Researcher: The target is the allosteric (dimerisation) domain-containing protein of a bacterial 2-isopropylmalate synthase, LeuA. The binder is an antibody Fv, numbered sequentially along each chain.

Target sequence: MMYKEAISKLVTDVLDGTELELKADTYTLEENFEAGAARLRCEVHDARTGARQVIEGQGVGLVDALWNGVVSRYSSEFPSLKSIRIVDFAIKANVDTGRQASRTDMAAMVTLRIANTSGKEFAFSHSSPSITRSSVAAVLDAVEFFVNSESAYIALYKALQHARAQNRVDSVARYTSQLATLVEATSYSEVIEQIRKGELDKK

Starting heavy and light chains: VH: QVQLQQPGAELVKPGASVKLSCKASGYDFTDYFMHWVKQRPGRGLEWIGRISPDDGITKYNEKFKSKATLTVDKPSSTAYMQLSSLTSEDSAVYYCARGLRPLYDNDLYWGQGTTLTVSS VL: QAVVTQESALTTSPGETVTLTCRSSTGAVTTSNSVNWVQEKPDHLFTGLIGGTSNRVPGVPARFSGSLIGDKAALTITGAQTEDEAIYFCALYIGRQFVFGGGTKLTVL

Structure prediction before any mutation:
């Protein structure tokens, strides 16, 4: 079982329907080929609530601009996003060469690879007739994976503290093991410090 | 000490709406789910839904999706359930119950219940 | 639609050990069903007894224990007392919602 699949299952179990899920509605992209620069405006909605927002980003192309925009939008709320980076982006077209003409609307697989600070890599793939739709979906899936992993970490960390206070040895062992699984995704040092500061401030 | 305070009774007319409250104290309101449960005489208990006070995200029993709306007010640590288009079938005792966000050690802590009577 | 089934009534005596069971129509009960046991006494006094299948809620007497036996969840009262006369409900987490059993009326004579 890949790290990502084990993490995703645990996150789904812990968050139980409160996972962030963004759907892209539309986007505009302005590219300046001479400057090698792109500006993106992407309208998204939260699939859970229907709430809308606009993601704006800049970069050298669609994927870079969207990544920068989405990470900028969420990194203050989810500091673990500061610990990851794009390390690869690949497109593999499924073109039927036997039909005399390549159809540019044939399904293409987009694969985005993200590395954490320990060098572990996570792949996010989408296929559709639209390379740009698949690229947008892959970027959103990647950010959602790390955002939701952090949310699950926070929930489990608080559950662990509760179990320790209640002297529930089996629960402490379970939550400790589950937190160790989430550590495979990224660093949570800053998240832990935020939890500690918040608890001290409540006193 | 954990406490969930609910009004003891509500009397309302058919067709009206009512908003039932559950005021929490003795714990960090945003760290726990709040569940709502319906009890009719002789019919046992039915889970209505739950809300995460942190982000307001809800999950409903399909039977109650069009009947109940769950909300919270974080500053007052109060959860609310609004019931719409009331009929005699809505006459029941309604409980709030606090549960853990991860379900493995989900120790439900119950309020005293509100008896709702729908009568013309 | 999942159905959770409990004994409708059980009778025991002070000092005896009694076991209440909770069965799911969807299959064997596991720890992923987050079994909860709740006691209801007169005037709608609801008290959580067990969460997470076997975790006793703080303040609940040690005579109450939760477990899985075969395909069912079980609440065992070791050394029943007269104040244990109550209705006992189990709740199972199935399909991302809690489903309650019909309740077991325990009589202690």
């Amino acid at each position: 079982m890949m790290y990502k699949e084990a993490i995703s299952k645990l996150v789904t179990d812990v968050l139980d329907g409160t996972e962030l899920e963004l759907k892209a509605d539309t986007y505009t992209l302005e590219e300046n080929f001479e400057a090698g620069a792109a500006r993106l405006r992407c309208e998204v909605h939260d699939a859970r609530t229907g709430a809308r927002q606009v993601i704006e980003g800049q970069g050298v192309g669609l994927v870079d601009a969207l990544w920068n925009g989405v990470v900028s939008r969420y990194s203050s709320e989810f500091p673990s996003l500061k610990s990851i980076r794009i390390v690869d982006f690949a497109i593999k077209a499924n073109v039927d060469t036997g039909r005399q003409a390549s159809r540019t609307d044939m399904a293409a697989m987009v694969t985005l690879r993200i590395a954490n600070t320990s060098g572990k890599e996570f792949a996010f793939s989408h296929s559709s007739p639209s390379i740009t739709r698949s690229s947008v979906a892959a970027v959103l899936d990647a950010v959602e994976f790390f955002v939701n992993s952090e949310s699950a970490y926070i929930a489990l960390y608080k559950a662990l503290q509760h179990a320790r206070a209640q002297n529930r040895v089996d629960s402490v062992a379970r939550y400790t093991s589950q937190l160790a699984t989430l550590v495979e995704a990224t660093s949570y040092s800053e998240v832990i410090e935020q939890i500690r500061k918040g608890e001290l401030d409540k006193k | 000490q954990v406490q969930l305070q609910q009004p003891g009774a509500e009397l309302v007319k058919p067709g009206a709406s009512v908003k039932l409250s559950c005021k929490a104290s003795g714990y960090d309101f945003t760290d726990y789910f709040m569940h709502w449960v319906k009890q009719r005489p002789g019919r046992g208990l039915e889970w209505i839904g739950r809300i995460s006070p942190d982000d307001g995200i809800t999950k409903y029993n399909e039977k109650f999706k069009s009947k109940a709306t769950l909300t919270v007010d974080k500053p007052s640590s109060t959860a609310y359930m609004q019931l719409s288009s009331l009929t005699s079938e809505d006459s029941a005792v309604y409980y709030c119950a606090r549960g853990l966000r991860p379900l493995y050690d989900n120790d439900l802590y119950w309020g005293q219940g509100t008896t709702l009577t729908v009568s013309s | 639609q999942a159905v959770v089934t409990q004994e409708s009534a059980l009778t025991t005596s002070p000092g005896e050990t009694v076991t209440l069971t909770c069965r799911s129509s969807t299959g064997a009960v596991t720890t992923s069903n987050s079994v909860n046991w709740v006691q209801e006494k007169p005037d709608h006094l609801f008290t959580g007894l067990i969460g997470g299948t076997s975790n006793r809620v703080p303040g609940v007497p040690a005579r109450f224990s939760g477990s899985l036996i075969g395909d069912k969840a079980a609440l065992t009262i070791t050394g029943a007392q007269t104040e244990d006369e109550a209705i006992y409900f189990c709740a199972l987490y199935i399909g991302r919602q809690f489903v309650f059993g019909g309740g077991t009326k325990l009589t202690v004579l």

What does the site look like?

Modeller: It combines a loop around target Asp16 and Thr18 with a largely helical stretch from Ala155 to Tyr175. Every structure and binding outcome here comes from a prediction model, not from measurement.

Researcher: Quick sanity check on light Ser32→Asp: gain, loss, or wash?

Modeller: A predicted wash. The serine in CDR-L1 has no stable contact, while the aspartate forms a salt bridge with target Arg174. Heavy Asp105 already pairs with that arginine, so another acid may add little. The starting design remains the running best.

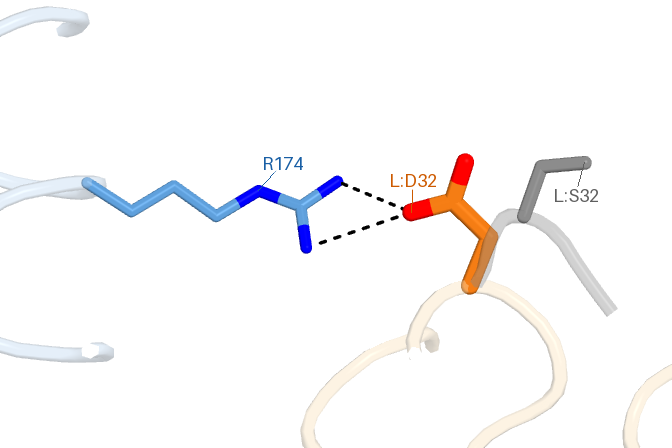
Light Ser32→Asp beside target Arg174, with the old side chain gray, the new one orange and target residues blue. Dashes in these pictures mark polar contacts in a single prediction; only those that persist from model to model count as bonds in the text.

Researcher: Does heavy Arg101→Pro make the binder stick better?

Modeller: No, predicted binding gets worse. This CDR-H3 arginine hydrogen-bonds to target Thr18, whereas proline only grazes target Ala155. Proline has no hydrogen-bond donor and restricts the backbone, and either could matter.

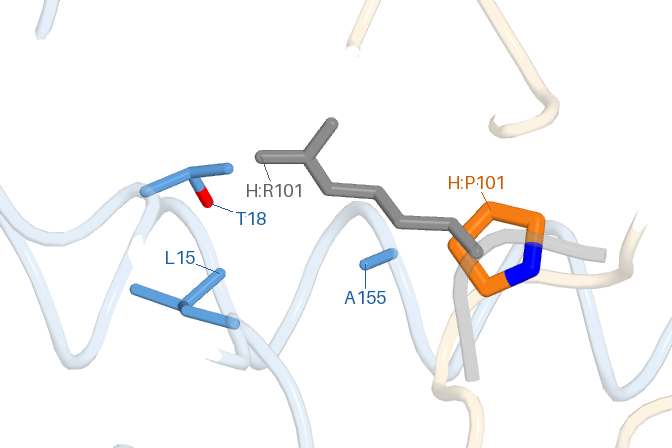
Heavy Arg101→Pro with target Leu15, Thr18 and Ala155.

Researcher: Would the light Arg96→Leu mutant be a stronger or a weaker candidate?

Modeller: Weaker, the model suggests. Both side chains rest against target Asp16 from CDR-L3, so the contacts alone don't explain it. Plausibly, an acidic neighbour favors a positive charge over a hydrocarbon.

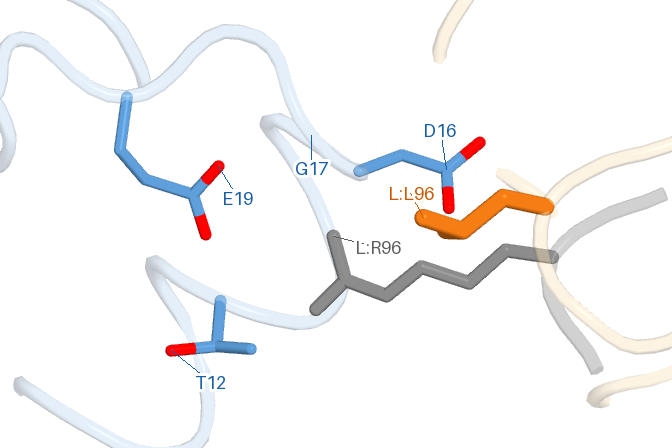
Light Arg96→Leu with target Thr12, Asp16, Gly17 and Glu19.

Researcher: If the running best acquires heavy Asp28→Ser, which way does binding move?

Modeller: Probably nowhere; the prediction stays flat. In CDR-H1, the aspartate just brushes target Lys202 and the serine just brushes Lys203. There seems little to lose here, and the running best is unchanged.

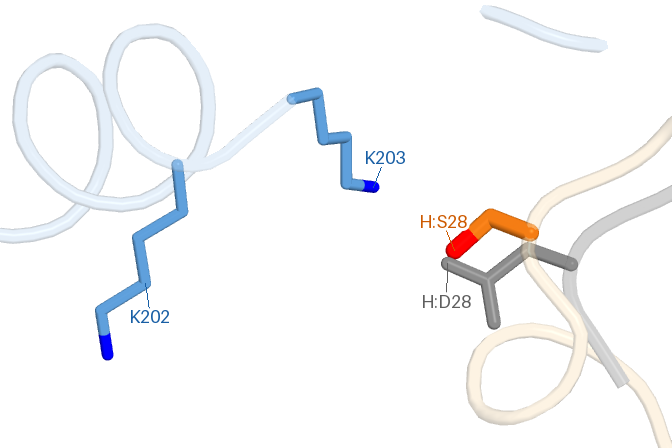
Heavy Asp28→Ser with target Lys202 and Lys203.

Researcher: What does heavy Ile57→Tyr do to affinity?

Modeller: It lowers predicted affinity sharply. The CDR-H2 isoleucine sits against target Thr18 and Arg48. Tyrosine keeps those contacts, leans on target Gly17 and hydrogen-bonds to its backbone, but light Tyr93 no longer rests on target Asp16. The larger ring may disturb how the antibody seats on this loop.

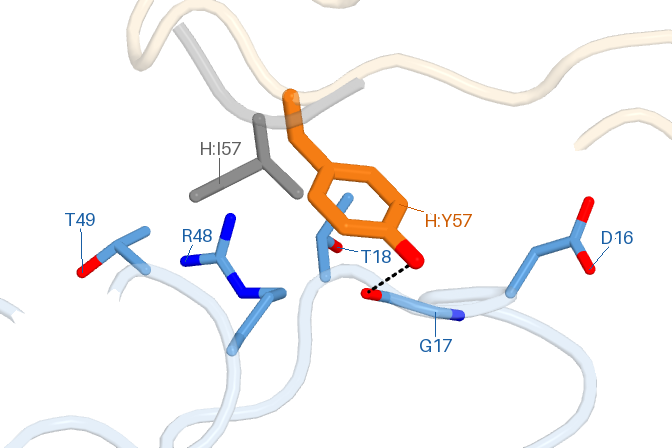
Heavy Ile57→Tyr with target Asp16, Gly17, Thr18 and Arg48.

Researcher: Heavy Pro102→Asp: gain, loss, or wash?

Modeller: A large predicted loss. The CDR-H3 proline nestles against target Ala155 and Ala159, while aspartate lies against Tyr175. Light Arg96 gains a hydrogen bond to the target Thr12 backbone, but heavy Tyr32 and Arg101 lose theirs to target His162 and Thr18, and heavy Ile57 leaves target Arg48. Such scattered changes suggest that proline holds the loop in shape.

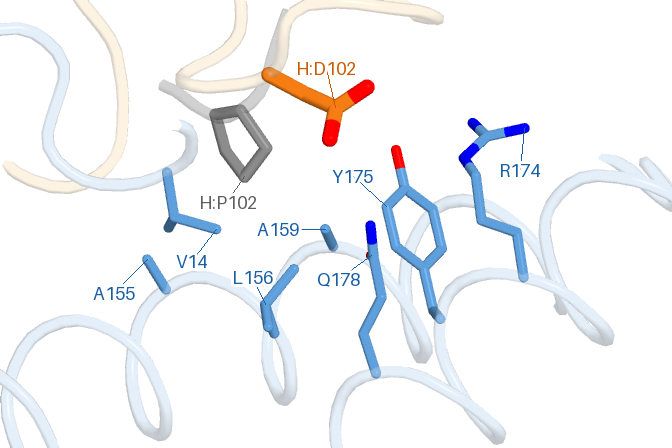
Heavy Pro102→Asp with target Ala155, Ala159 and Tyr175.

Researcher: Does heavy Asp31→Gln + light Asn55→Trp improve binding?

Modeller: No, the pair is predicted to weaken it. Heavy Asp31, in CDR-H1, has a salt bridge with target Lys158; glutamine merely skims Lys158 and Ile154. In CDR-L2, tryptophan extends the asparagine's contact with target Arg168 to Gln166 and Asn167, and heavy Pro102 gains contact with target Tyr175. The lost charge pair could outweigh the added surface, but neither replacement is isolated.

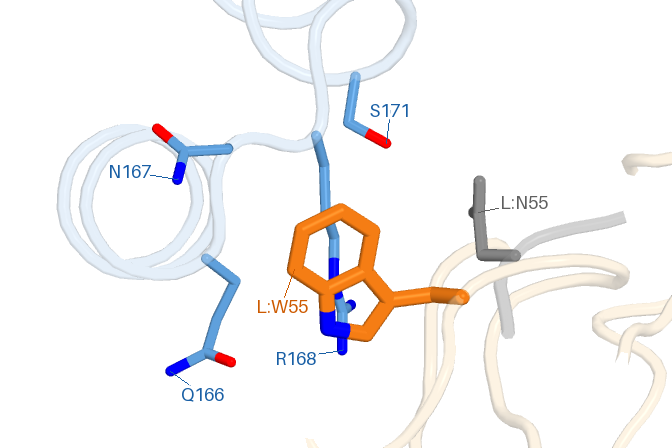
Light Asn55→Trp with target Gln166, Asn167 and Arg168.

Researcher: Is heavy Asp31→Asn + heavy Ile57→Tyr a stronger or a weaker candidate?

Modeller: Much weaker, by prediction. Neutral asparagine gives up the salt bridge and hardly reaches target Lys158. Tyrosine contacts target Thr18 and Arg48, as isoleucine does, and light Pro58 comes away from target Gln166. The tyrosine alone already causes a large drop, so the asparagine's share is unclear.

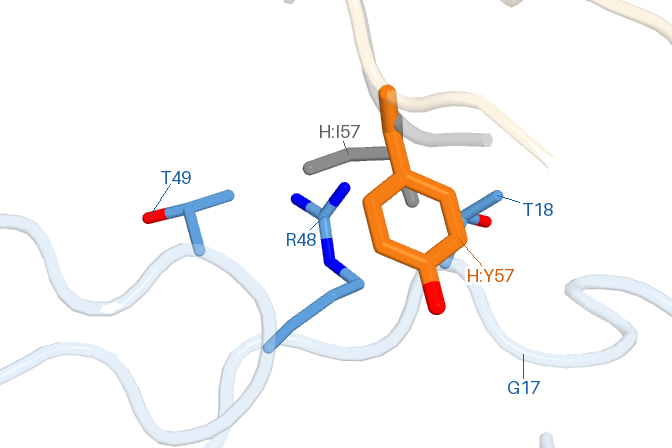
Heavy Ile57→Tyr with target Gly17, Thr18, Arg48 and Thr49.

Researcher: Suppose the running best acquires heavy Asp55→Lys. Where does binding go?

Modeller: Upward, according to the model. The CDR-H2 aspartate makes only glancing contact with target Thr18 and Arg48. Lysine, longer and oppositely charged, forms a salt bridge with target Glu77, which plausibly explains the gain despite light Pro58 leaving target Gln166. This mutant becomes the running best.

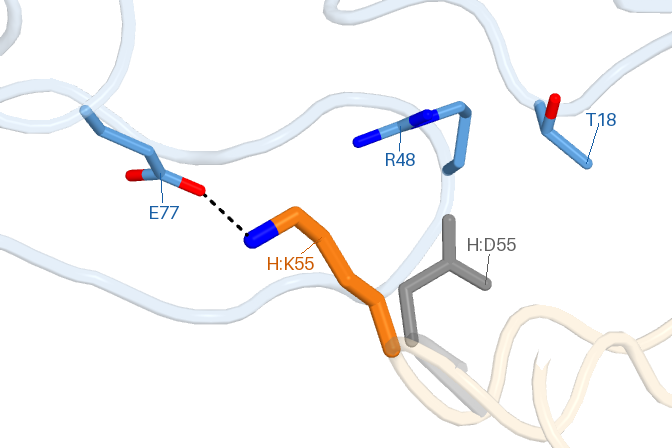
Heavy Asp55→Lys with target Thr18, Arg48 and Glu77.

Researcher: What does heavy Ile57→Val + heavy Tyr104→Leu do to affinity?

Modeller: It raises predicted affinity. Valine preserves the contacts with target Thr18 and Arg48. In CDR-H3, Tyr104 lies against target Arg174 and Tyr175, whereas leucine settles against Ala159 and Tyr175. Heavy Asp105 gains a salt bridge to target Arg168 and a backbone hydrogen bond to target Tyr175. Light Arg56 gains a backbone hydrogen bond to target Arg168, while heavy Leu100 leaves target His162. Smaller nonpolar side chains may allow a closer fit, though the credit can't be divided. Both replacements join Lys55 in the running best.

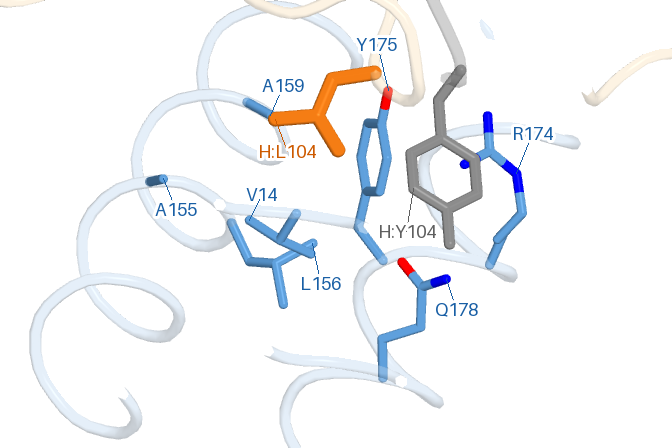
Heavy Tyr104→Leu with target Ala159, Arg174 and Tyr175.

Researcher: Quick check on heavy Pro102→Leu: gain, loss, or wash?

Modeller: A large loss in the prediction. Proline now only grazes target Asp16, and leucine rests against Val14. Heavy Arg50 gains a salt bridge to target Asp16, but heavy Lys55, Val57 and Leu103 lose target Glu77, Arg48 and Asp13, respectively. With both a charged and a nonpolar replacement faring badly, proline's backbone constraint looks more important than its contacts.

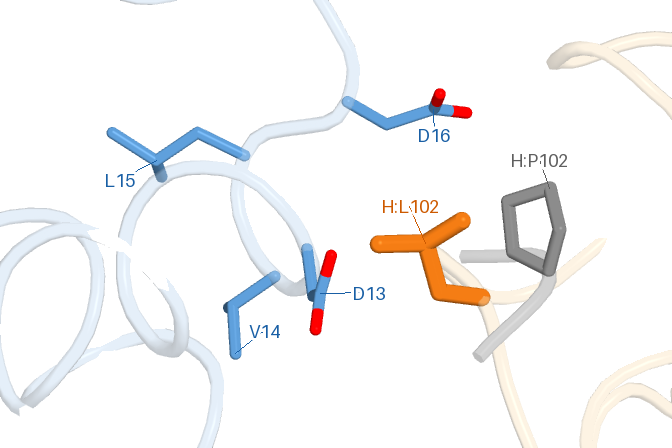
Heavy Pro102→Leu with target Asp13, Val14, Leu15 and Asp16.

Researcher: Does heavy Lys55→Asn + heavy Leu104→Asp help the binder stick?

Modeller: No, modelled binding worsens. Asparagine loses the salt bridge with target Glu77 and only skims Thr18 and Arg48. Aspartate abandons target Ala159 and Tyr175, scarcely reaching Arg174. Heavy Pro102 takes up those vacated contacts, but heavy Leu103 leaves target Asp13, and heavy Asp105 loses its Arg168 salt bridge and backbone bond to Tyr175. Either replacement could be responsible.

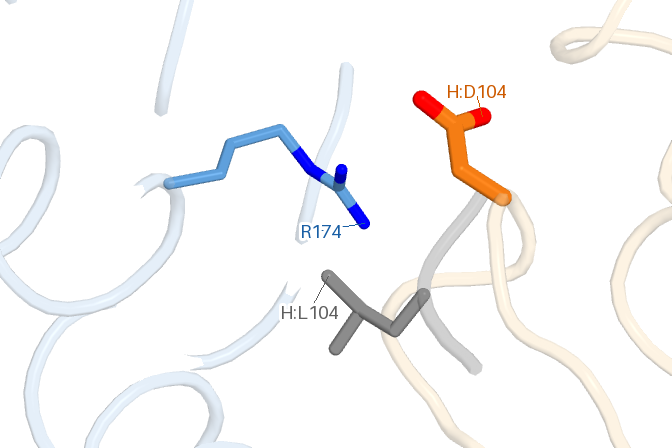
Heavy Leu104→Asp near target Arg174, with the old binder laid onto the new pose.

Researcher: Would heavy Ser52→Phe make a stronger or a weaker candidate?

Modeller: Neither; it is predicted to be equivalent. The CDR-H2 serine brushes target Thr18, and phenylalanine sits more fully against it. Heavy Arg101 gains contact with target Val14, while heavy Lys55 loses its salt bridge to target Glu77. These changes may cancel, and the serine stays.

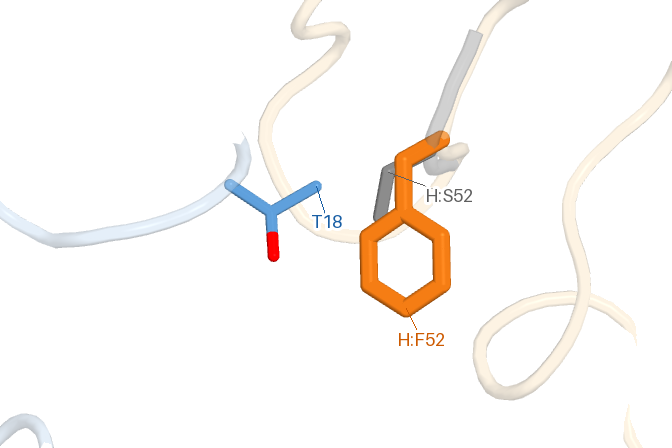
Heavy Ser52→Phe beside target Thr18.

Researcher: If the present running best acquires light Ser32→Asp, which way does binding move?

Modeller: It most likely stays level in the model. This time neither side chain holds a stable target contact. With or without a salt bridge to target Arg174, the aspartate brings no clear benefit, and it isn't carried forward.

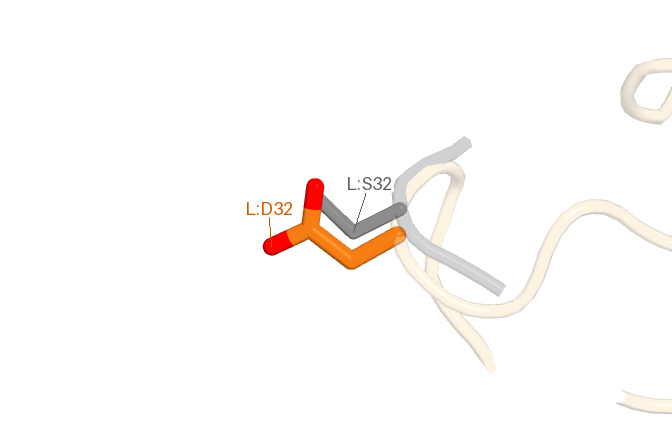
Light Ser32→Asp, with no target residue close enough to draw.

Researcher: What does heavy Leu104→Asp + light Val35→Ala do to affinity?

Modeller: It lowers computed affinity. Aspartate trades the leucine's contacts with target Ala159 and Tyr175 for a salt bridge with Arg174. Heavy Leu103 leaves target Asp13, and light Arg56 loses its backbone bond to target Arg168. Light position 35, in CDR-L1, has no stable target contact either way, though it could act indirectly. Both mutants carrying Asp104 fall behind, which suggests a preference for a nonpolar side chain without isolating it.

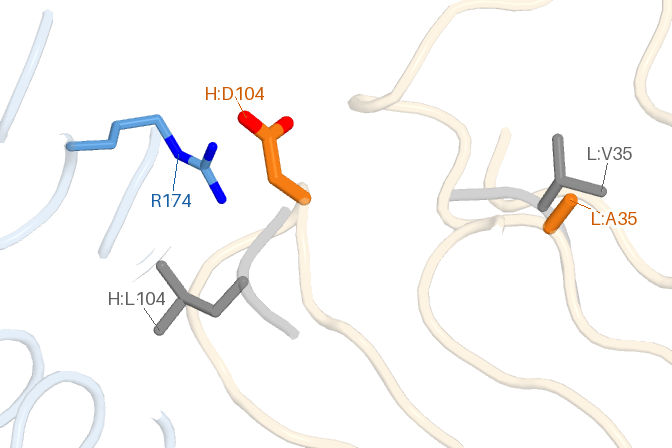
Heavy Leu104→Asp + light Val35→Ala with target Arg174, the old binder laid onto the new pose.

Researcher: Heavy Leu103→Tyr + light Val57→Ala: gain, loss, or wash?

Modeller: A wash, as modelled. In CDR-H3, tyrosine retains the leucine's contact with target Asp13 and its backbone hydrogen bond to Arg174. It also reaches target Leu10 and Val14 and hydrogen-bonds to Gln178. However, heavy Asp105 loses its salt bridge to target Arg174, perhaps offsetting that. Light position 57, in CDR-L2, only grazes target Arg168 before and after. Neither replacement is kept.

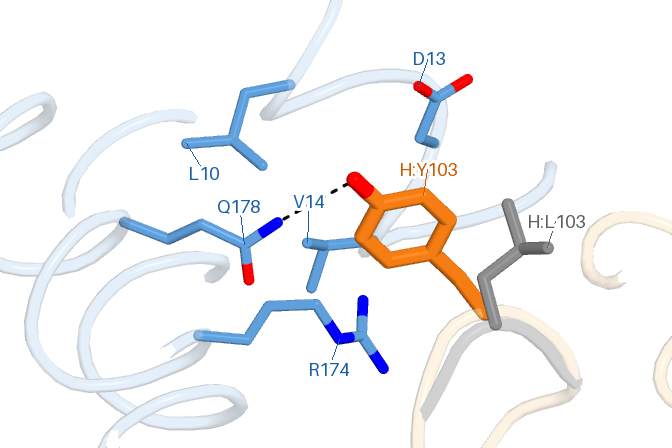
Heavy Leu103→Tyr with target Leu10, Asp13, Val14, Arg174 and Gln178.

Researcher: Does heavy Arg101→Glu + heavy Asp107→Tyr make the binder stick better?

Modeller: No, predicted binding is far worse. Arg101 lies along target Leu15 and hydrogen-bonds to its backbone and to Thr18; glutamate just rests against Val14. Also in CDR-H3, tyrosine swaps the salt bridge between Asp107 and target Arg168 for a hydrogen bond to Gln166.

Elsewhere, heavy Arg50 pairs with target Asp16, and heavy Leu104 gains contact with target Leu156 and a backbone bond to Tyr175. But heavy Lys55 loses target Glu77, heavy Asp105 stops resting against target Tyr175, and light Arg56 loses its bond to target Arg168. Both replacements remove charges that seem suited to their surroundings, so neither can take all the blame.

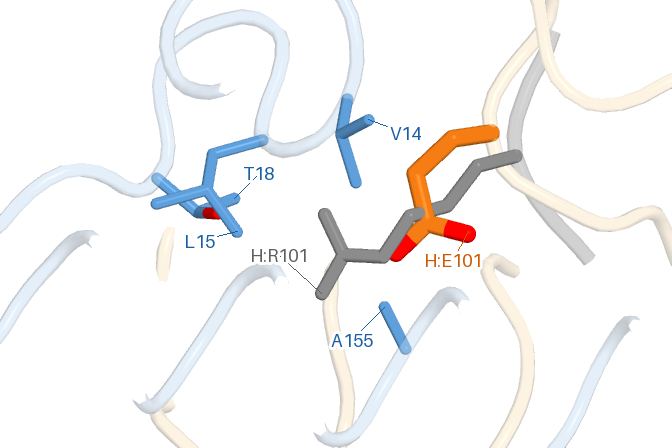
Heavy Arg101→Glu with target Val14, Leu15, Thr18 and Ala155.

Researcher: Which design comes out best overall?

Modeller: The one carrying heavy Asp55→Lys + Ile57→Val + Tyr104→Leu, with the light chain unchanged. It is predicted to bind better than the start, and its modelled interface is confident.

Final heavy and light chains: VH: QVQLQQPGAELVKPGASVKLSCKASGYDFTDYFMHWVKQRPGRGLEWIGRISPDKGVTKYNEKFKSKATLTVDKPSSTAYMQLSSLTSEDSAVYYCARGLRPLLDNDLYWGQGTTLTVSS VL: QAVVTQESALTTSPGETVTLTCRSSTGAVTTSNSVNWVQEKPDHLFTGLIGGTSNRVPGVPARFSGSLIGDKAALTITGAQTEDEAIYFCALYIGRQFVFGGGTKLTVL

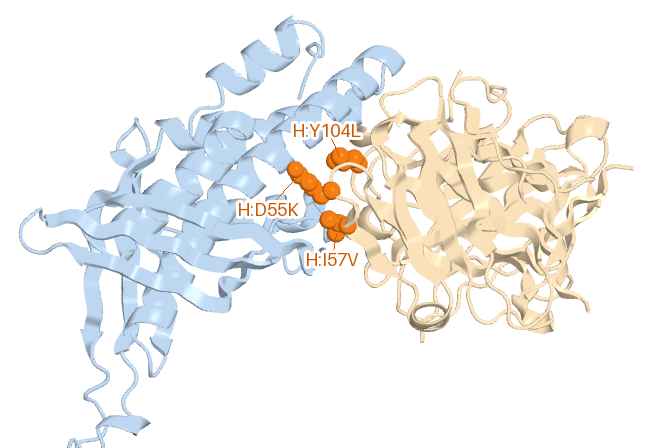
The whole final complex, with the target pale blue, the binder pale orange and side chains that differ from the start as orange spheres.

Researcher: So what does this target want from a binder?

Modeller: The predictions favor charges matched to each part of the site. On the acidic side, heavy Lys55 reaches target Glu77, while light Arg96, light Tyr93 and heavy Arg50 gather around target Asp16. Heavy Arg101 supplies hydrogen bonds to target Leu15 and Thr18. On the basic side, heavy Asp31 meets target Lys158, heavy Asp105 meets Arg168 and Arg174, and heavy Asp107 meets Arg168, although these acids are never replaced alone.

The predictions also favor proline at heavy 102 and modest nonpolar side chains nearby: Val57 against target Thr18 and Arg48, and Leu104 against target Ala159 and Tyr175, a gain seen only as a pair. They argue against tyrosine at heavy 57, replacing heavy Pro102, removing the arginines at heavy 101 or light 96, and probably an acid at heavy 104. Extra contacts at light 32 or heavy 52 and 103 bring no clear predicted gain, so a new contact is best judged alongside what the rest of the interface gives up.